A patch of loops and helix edges, with positive and negative charges interspersed among nonpolar side chains, poses a matching problem: a binder must cover the nonpolar parts while finding partners for the polar groups it buries. Here the patch belongs to a bacterial CBS domain-containing protein, and the binder is an antibody Fv. All structures and binding outcomes below come from computational prediction, not from measurement.

Target: MPGKVSDYMTRKLITISPEKGIREAYFLMRDKDIRHLPVVENDALVGIISDRQLRRPNWADESPDIEHPYLLSDDLTVGDVMIKDIITCHTYETLSKANQKLLDHNIGAMPVLDKTGDLVGMLSAVDLLAALQDILKREKSQKKLRT

Starting design: VH: EVQLVQSGAEVKKPGASVKVSCKASGYTFKIRFSYWVRQAPGQGLEWIGEIINGDGVTNFNEKFKSRATLTVDTSTSTAYLELSSLRSEDTAVYYCARESSDDYWGQGTLVTVSS VL: DIQMTQSPSSLSASVGDRVTITCKASQNIRYQLAWFQQKPGKAPKGLIYSIDILESGVPSRFSGSGSGTDFTLTISSLQPEDFATYYCQQELRAPLTFGQGTKVEIK

Modelled complex:
């Protein structure tokens, strides 16, 4: 897959701090239709939280009793549940290597770091689908020029 | 507190090069981006490219990629845009920004290309 | 490239009017939509990012909405200082393209 991570990464990130409640994280991800949220403290990446960590099983999510959905969220913070051993990639890596890393770890997104280790973006499966679409468009254009 | 101060206006002939500077203050430069946008007289905004201040990784509008060079000097918190092989249609105000959607833009640098 | 199409290109309005400006993307840009205000002779100023998040110091009469490909900037009660040109921008993929602009003029 041609291209670099920096070509397709998400730049203007929505983030959350570790002291926020998990309910706030859940609704932020729902409202923005994002599945992974980098956790940032003092401009540093300290964790990642996913909707999988906050999703209940489908039967729990379909429960008609919404009066108690906050029982889990009121006591827990983002810092309590976030993944601290974060799988990341770098701005200069190829999309092919980044794609393999997502596949190898069975994850849908990962933070992107610069060469000094600072958070500068996120790369998701959706970003890679966009890259695939661009590759397919180029192949159509190249076939057209040959005909 | 946050400021982006650009170099002064320039008049150039076709075929020349121009280098615009953008000195940042009031924030941690190396963990941010430098974005470059231009606006021809009476026209809209056109994104030129970006550079990640911490590692120098760039991304360009393909329209400019062959003629534009983006660099940073982290020791002086300064970003640079160099545009070569200037044409009359390159006459524009050139802006730098910390992020494209941010409140913090440079004041603009008018580059005039005329024979 | 992702094309951004604003409408209208210009409008005339009076102080106190509710103004809406639309922006359409040529493909799904998720939440990666920003709005800018530019007054003559000045640099653009960010108003809204991520569809609906106001930049610091932006008055609450400004709001953003939309999803996917269709987005709207609303000024609930136009003020004298709001006469300007407004741009949308997608931030999903380089080139980070702008709409052509919407000039809001005093009636």
């Amino acid at each position: 897959m041609p291209g670099k991570v920096s070509d397709y990464m998400t730049r203007k990130l929505i983030t959350i701090s570790p002291e926020k409640g998990i309910r706030e994280a859940y609704f932020l991800m729902r409202d923005k239709d994002i599945r992974h949220l980098p956790v940032v403290e003092n401009d540093a990446l300290v964790g990642i939280i996913s909707d999988r960590q906050l999703r209940r099983p489908n039967w729990a999510d379909e429960s008609p009793d919404i009066e108690h959905p906050y029982l889990l969220s009121d006591d827990l913070t983002v810092g309590d549940v976030m993944i601290k051993d974060i799988i990341t990639c770098h701005t200069y890596e190829t999309l092919s290597k980044a794609n393999q890393k997502l596949l190898d770890h069975n994850i849908g997104a990962m933070p992107v770091l610069d060469k000094t280790g600072d958070l500068v973006g996120m790369l998701s499966a959706v970003d890679l689908l966009a890259a695939l679409q661009d590759i397919l468009k180029r192949e159509k254009s190249q076939k057209k020029l040959r005909t | 507190e946050v400021q982006l101060v650009q170099s002064g206006a320039e008049v150039k002939k076709p075929g020349a090069s121009v280098k615009v500077s953008c000195k940042a203050s009031g924030y941690t430069f190396k963990i941010r981006f430098s974005y470059w946008v231009r606006q021809a007289p009476g026209q809209g905004l056109e994104w030129i490219g970006e550079i990640i201040n911490g590692d120098g990784v760039t991304n360009f509008n393909e329209k400019f990629k062959s003629r534009a060079t983006l660099t940073v000097d982290t020791s002086t918190s300064t970003a640079y845009l160099e545009l070569s092989s200037l044409r009359s249609e390159d006459t524009a105000v050139y802006y730098c920004a910390r992020e494209s959607s941010d409140d913090y833009w440079g004041q603009g640098t008018l580059v005039t290309v005329s024979s | 490239d992702i094309q951004m199409t604003q409408s209208p290109s210009s409008l005339s309005a009076s102080v106190g009017d509710r103004v809406t400006i639309t922006c359409k993307a040529s493909q799904n840009i998720r939440y990666q939509l920003a709005w800018f205000q530019q007054k003559p002779g000045k640099a653009p100023k960010g108003l809204i990012y991520s569809i609906d998040i106001l930049e610091s110091g932006v008055p609450s009469r400004f709001s953003g909405s939309g999803s996917g490909t269709d987005f709207t900037l609303t000024i609930s009660s136009l003020q004298p200082e709001d006469f300007a040109t407004y741009y949308c921008q997608q931030e999903l993929r380089a080139p980070l393209t702008f709409g052509q602009g919407t000039k809001v003029e005093i009636k």

Binder residues are marked VH or VL and numbered sequentially along each chain, without an antibody numbering scheme. Unmarked residues belong to the target. Each variant is built on and compared with the baseline, the best design so far.

VH D55P gives a much lower predicted affinity. In CDR-H2, the aspartate hydrogen-bonds to T91 and rests against D114 and K115. Proline cannot make that bond and constrains the backbone, either of which may explain why the model finds no reliable binding mode.

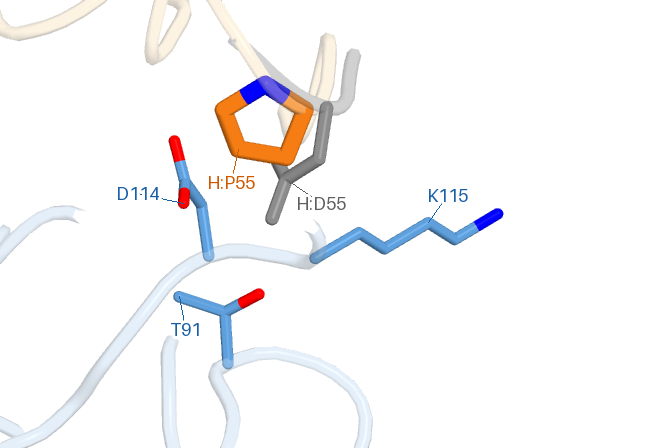
VH D55P beside T91, D114 and K115, with the old side chain in gray, the new one in orange and target residues in blue. Each close-up shows one of several predicted models, with close polar atoms joined by dashes; the text goes by what most predictions agree on, which may be fewer bonds.

With VH F33L and VL Y49L, predicted affinity is lower. The CDR-H1 phenylalanine lies against M9, R11 and V120, whereas leucine only grazes R11. The framework tyrosine's contact with K12 also disappears, as does that of VH I52 with V120. VL Q32 gains a hydrogen bond to the K12 backbone, apparently too little to offset the loss of two rings.

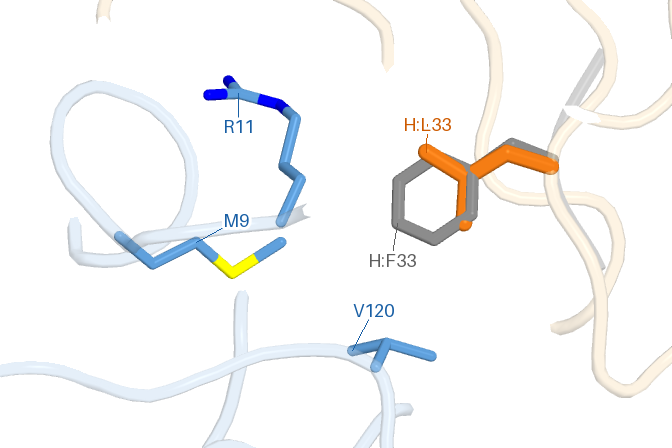
VH F33L with M9, R11 and V120.

Pairing VH F33Y with VH I52T lowers predicted affinity sharply, and the complex is no longer modelled with confidence. Both original side chains touch V120, and the isoleucine also meets T91. Adding hydroxyls to this largely nonpolar contact may be costly, though the two effects cannot be separated.

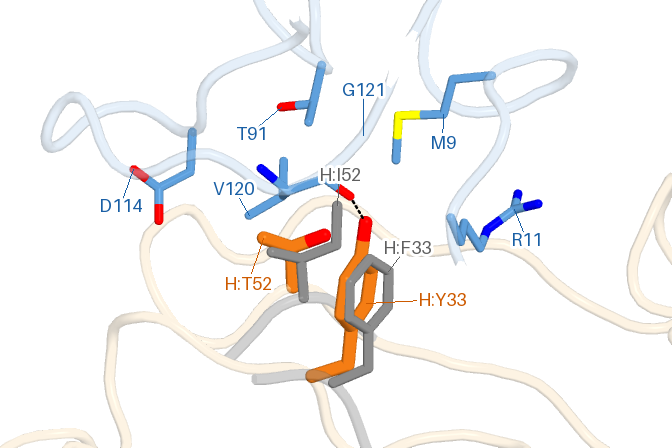
VH F33Y and VH I52T among M9, R11, T91, D114 and V120.

For VH D55W, predicted affinity is far lower, with no dependable placement on the target. A bulky indole is probably a poor substitute for the small carboxylate that bonds to T91.

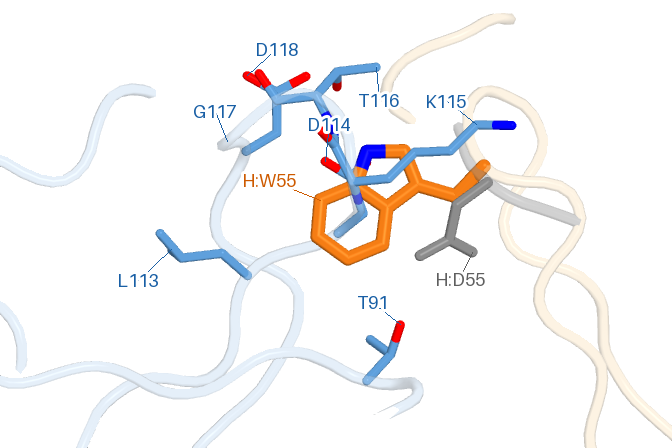
VH D55W laid onto the earlier design's pose, near T91, D114 and K115.

VH D55K also has a much lower predicted affinity and an unresolved binding mode. Lysine might seem a partner for D114, but it brings positive charge toward K115 and cannot accept a hydrogen bond from T91.

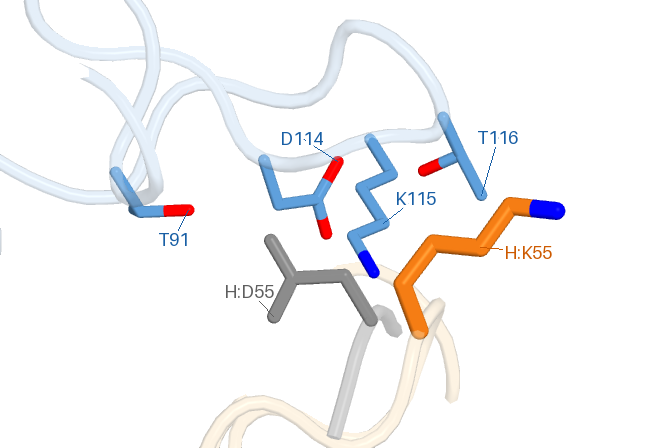
VH D55K with T91, D114, K115 and T116.

VH G54A with VH S101Y raises predicted affinity. Where the CDR-H2 glycine only brushes the D114–T116 loop, alanine sits against D114 and its backbone hydrogen-bonds to K115. In CDR-H3, tyrosine trades the serine's hydrogen bond with K12 for contact with D43.

The surroundings shift too. VH D103 replaces VH E99 as the salt-bridge partner of K12, VH R32 and VL Q32 bond to the backbones of L119 and R11 respectively, and VH I31 leaves D43 and D118. Neither mutation can be credited alone, and both enter the baseline.

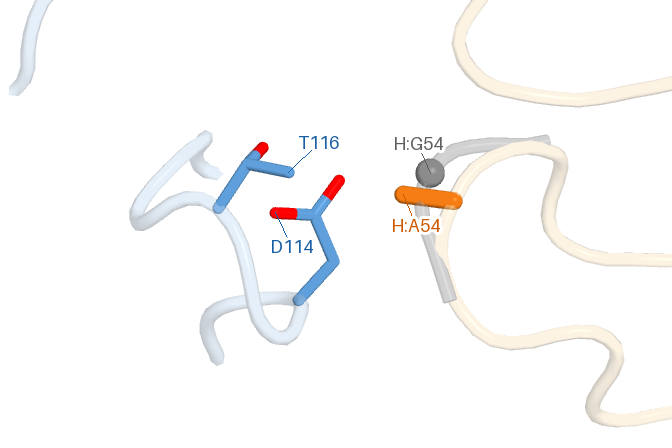
VH G54A next to D114 and T116.

Predicted affinity falls steeply with VL S50D. This CDR-L2 serine touches I14 and makes a backbone hydrogen bond with K32. The variant cannot be placed reliably, perhaps because a carboxylate is hard to bury against I14.

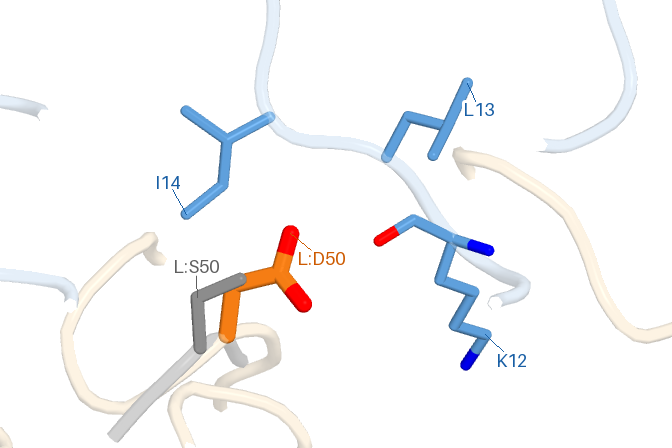
VL S50D near K12, L13 and I14.

The combination of VH D55E and VL I53A has lower predicted affinity. Glutamate keeps the T91 hydrogen bond but loses the one that the baseline aspartate makes to the K115 backbone. VL position 53 has no persistent contact before or after, so the longer acid is the likelier cause, though it is not tested alone.

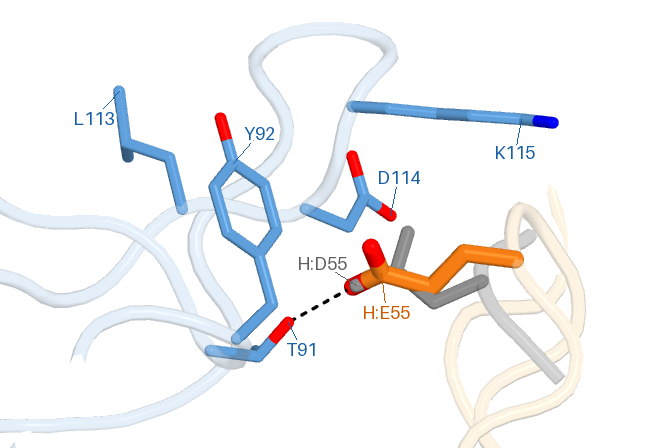
VH D55E with T91, Y92, D114 and K115.

VH R32L plus VH Y35N leaves predicted affinity about the same. In CDR-H1, leucine gives up the arginine's bond to the L119 backbone and settles against D118, which may compensate. The tyrosine only skims K12, so little is lost when asparagine makes no lasting contact. Neither mutation is kept.

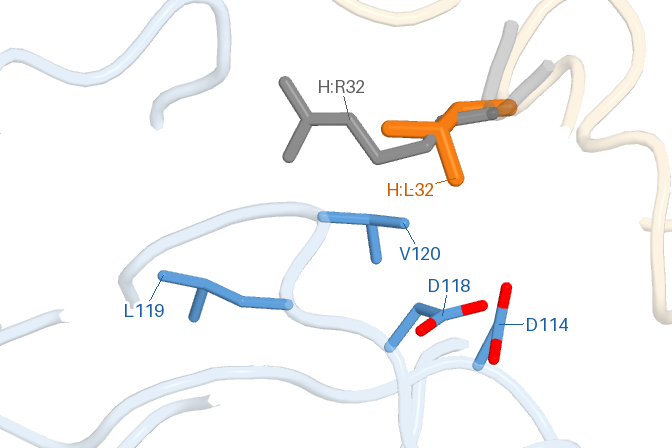
VH R32L with D114, D118, L119 and V120.

With VH D103R and VL I53V, predicted affinity is essentially unchanged. The CDR-H3 salt bridge to K12 becomes a meeting of like charges, but VH E99 resumes pairing with that lysine, plausibly cushioning the reversal. VL R30 gains a hydrogen bond to T10, VH N59 loses one to the S6 backbone, and VL position 53 stays disengaged. The baseline stands.

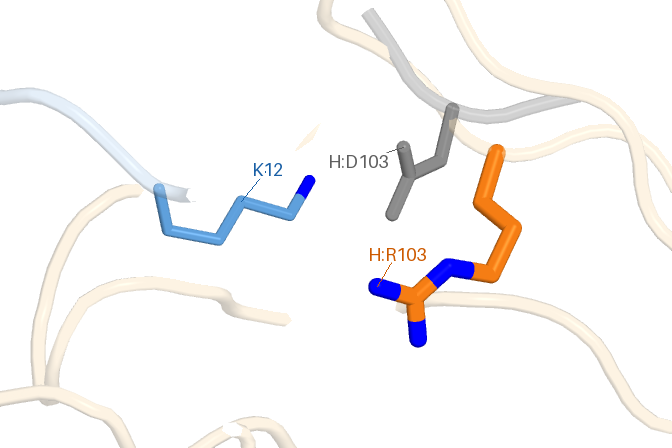
VH D103R beside K12.

Predicted affinity is much lower for VL R30S with VL D52W. The CDR-L1 arginine has only glancing contacts to lose, while the CDR-L2 aspartate forms a salt bridge with K32. Tryptophan touches that lysine without balancing its charge. VL Y31 and VL S50 also lose their hold on K32, and VL Q32 its bond to R11, suggesting that the salt bridge helps seat the light chain.

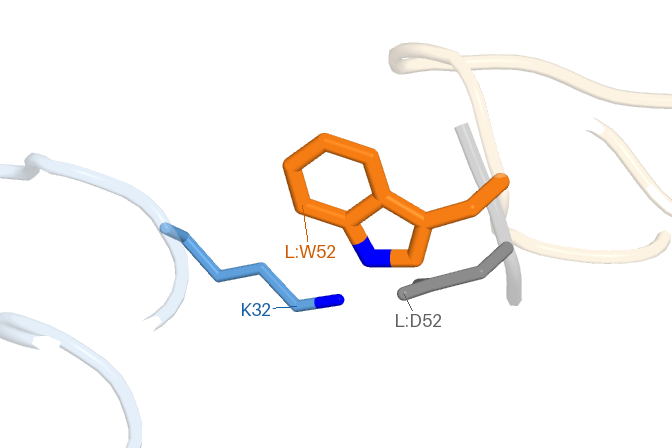
VL D52W beside K32.

VH I52V together with VH N59L brings a large drop in predicted affinity and no trustworthy complex. Valine shortens the side chain resting on T91, and leucine cannot reproduce the asparagine's bond to the S6 backbone. That bond also vanishes in the VH D103R variant at no net cost, so its loss is an incomplete explanation.

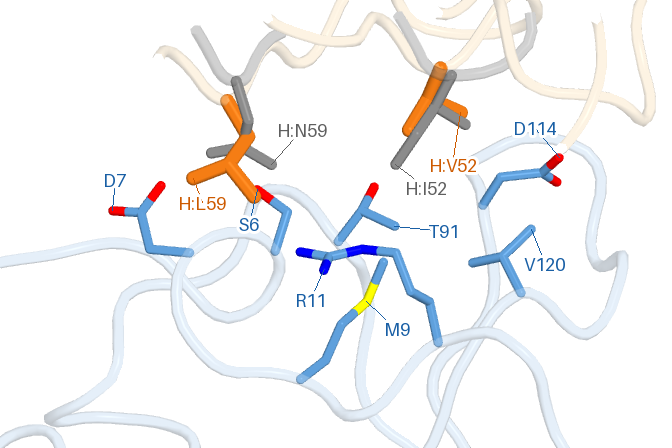
VH I52V and VH N59L with S6, M9, R11, T91 and V120.

Under VL S50V, predicted affinity is far lower. Valine retains the I14 contact and the backbone bond with K32, so the local contacts do not explain the drop. VL Q32 switches from the R11 backbone to that of K12 and VH N59 releases S6, hinting that the branched side chain shifts the fit.

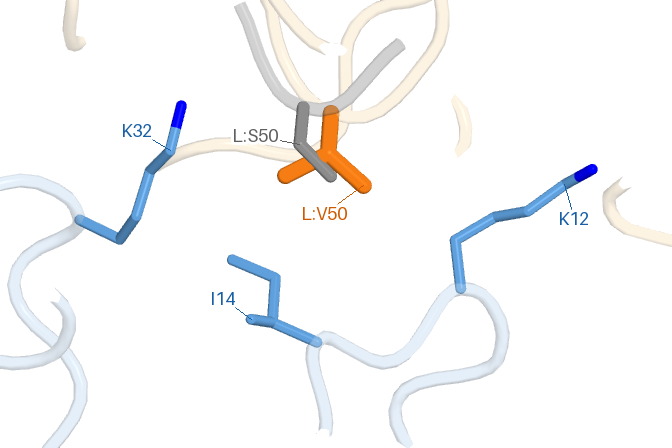
VL S50V with K12, I14 and K32.

VH V57L yields higher predicted affinity. The CDR-H2 valine only just reaches S6 and T91, whereas leucine lies against T91 and Y92. Its extra length probably lets it cover nonpolar surface, including the tyrosine ring. This mutation joins the baseline.

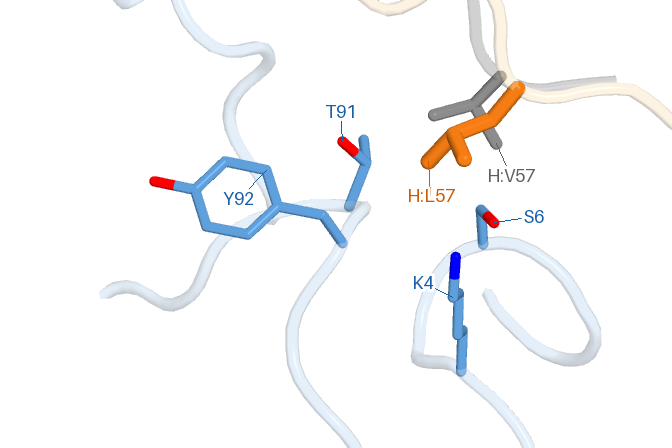
VH V57L with K4, S6, T91 and Y92.

For VH R32H, predicted affinity drops a long way. Arginine bonds to the L119 backbone and, in this baseline, touches V120, while histidine holds no stable contact. VH D55 also loses D114 and the K115 backbone. Since leucine was tolerated in an earlier pair, the trouble may be lost contact in general rather than lost charge.

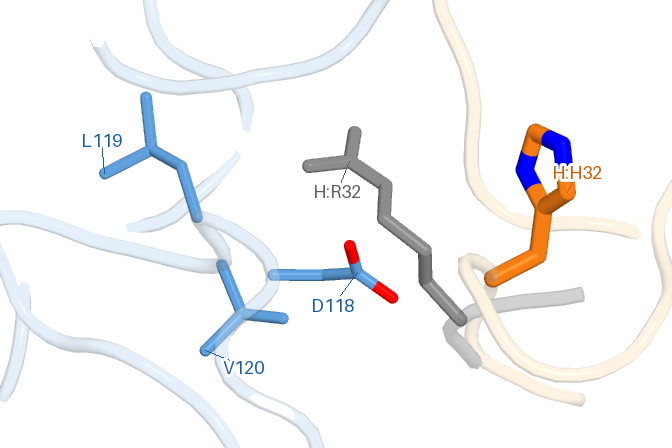
VH R32H near D118, L119 and V120.

VL Q32L results in much lower predicted affinity. The CDR-L1 glutamine hydrogen-bonds to the R11 backbone, which leucine cannot do, and it leans on T10 instead. Across the interface, VH R32 loses L119 and V120, so the glutamine may help position the whole Fv.

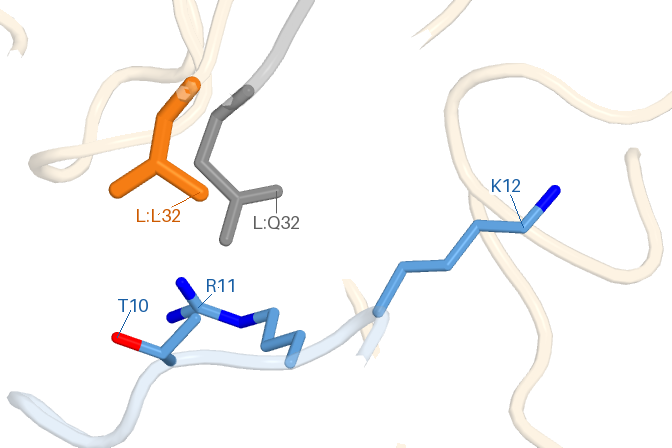
VL Q32L with T10, R11 and K12.

The best design carries VH G54A, VH V57L and VH S101Y. Its predicted affinity is much higher than that of the starting design, and its interface is modelled with moderate confidence.

Final design: VH: EVQLVQSGAEVKKPGASVKVSCKASGYTFKIRFSYWVRQAPGQGLEWIGEIINADGLTNFNEKFKSRATLTVDTSTSTAYLELSSLRSEDTAVYYCARESYDDYWGQGTLVTVSS VL: DIQMTQSPSSLSASVGDRVTITCKASQNIRYQLAWFQQKPGKAPKGLIYSIDILESGVPSRFSGSGSGTDFTLTISSLQPEDFATYYCQQELRAPLTFGQGTKVEIK

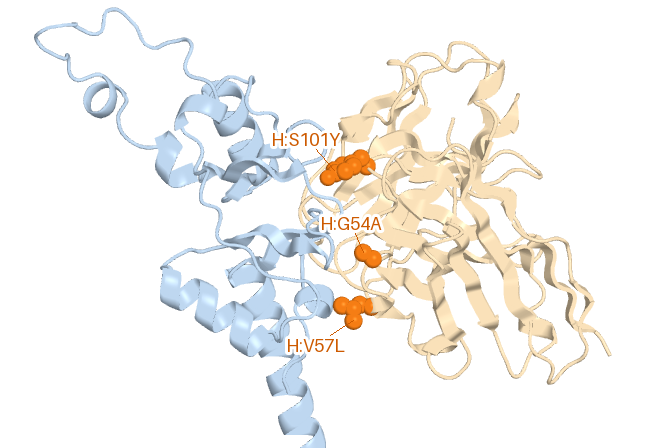
The final complex, with the target in pale blue, the binder in pale orange and side chains that differ from the start as orange spheres.

The predictions favor nonpolar coverage framed by precisely placed polar groups. Around T91, Y92 and the D114–K115 loop, that means aspartate at VH 55 and leucine at VH 57, with isoleucine retained at VH 52. Phenylalanine at VH 33 covers M9 and V120. Alanine at VH 54 and tyrosine at VH 101, which reaches D43, are favored as a pair.

On the light chain, the predictions favor glutamine at VL 32 for the R11 backbone, a small neutral serine at VL 50 beside I14, and an acid at VL 52 for K32. K12 seems to accept an acidic partner from either VH 99 or VH 103. The salt bridges from VH E50 to R11 and from VH K30 to D118 persist but are untested.

The changes to avoid are proline, bulk or positive charge at VH 55, charge or branching at VL 50, histidine at VH 32 and leucine at VL 32. On the weaker evidence of paired mutations, the predictions also disfavor shrinking VH 33 or VH 52, or making them more polar.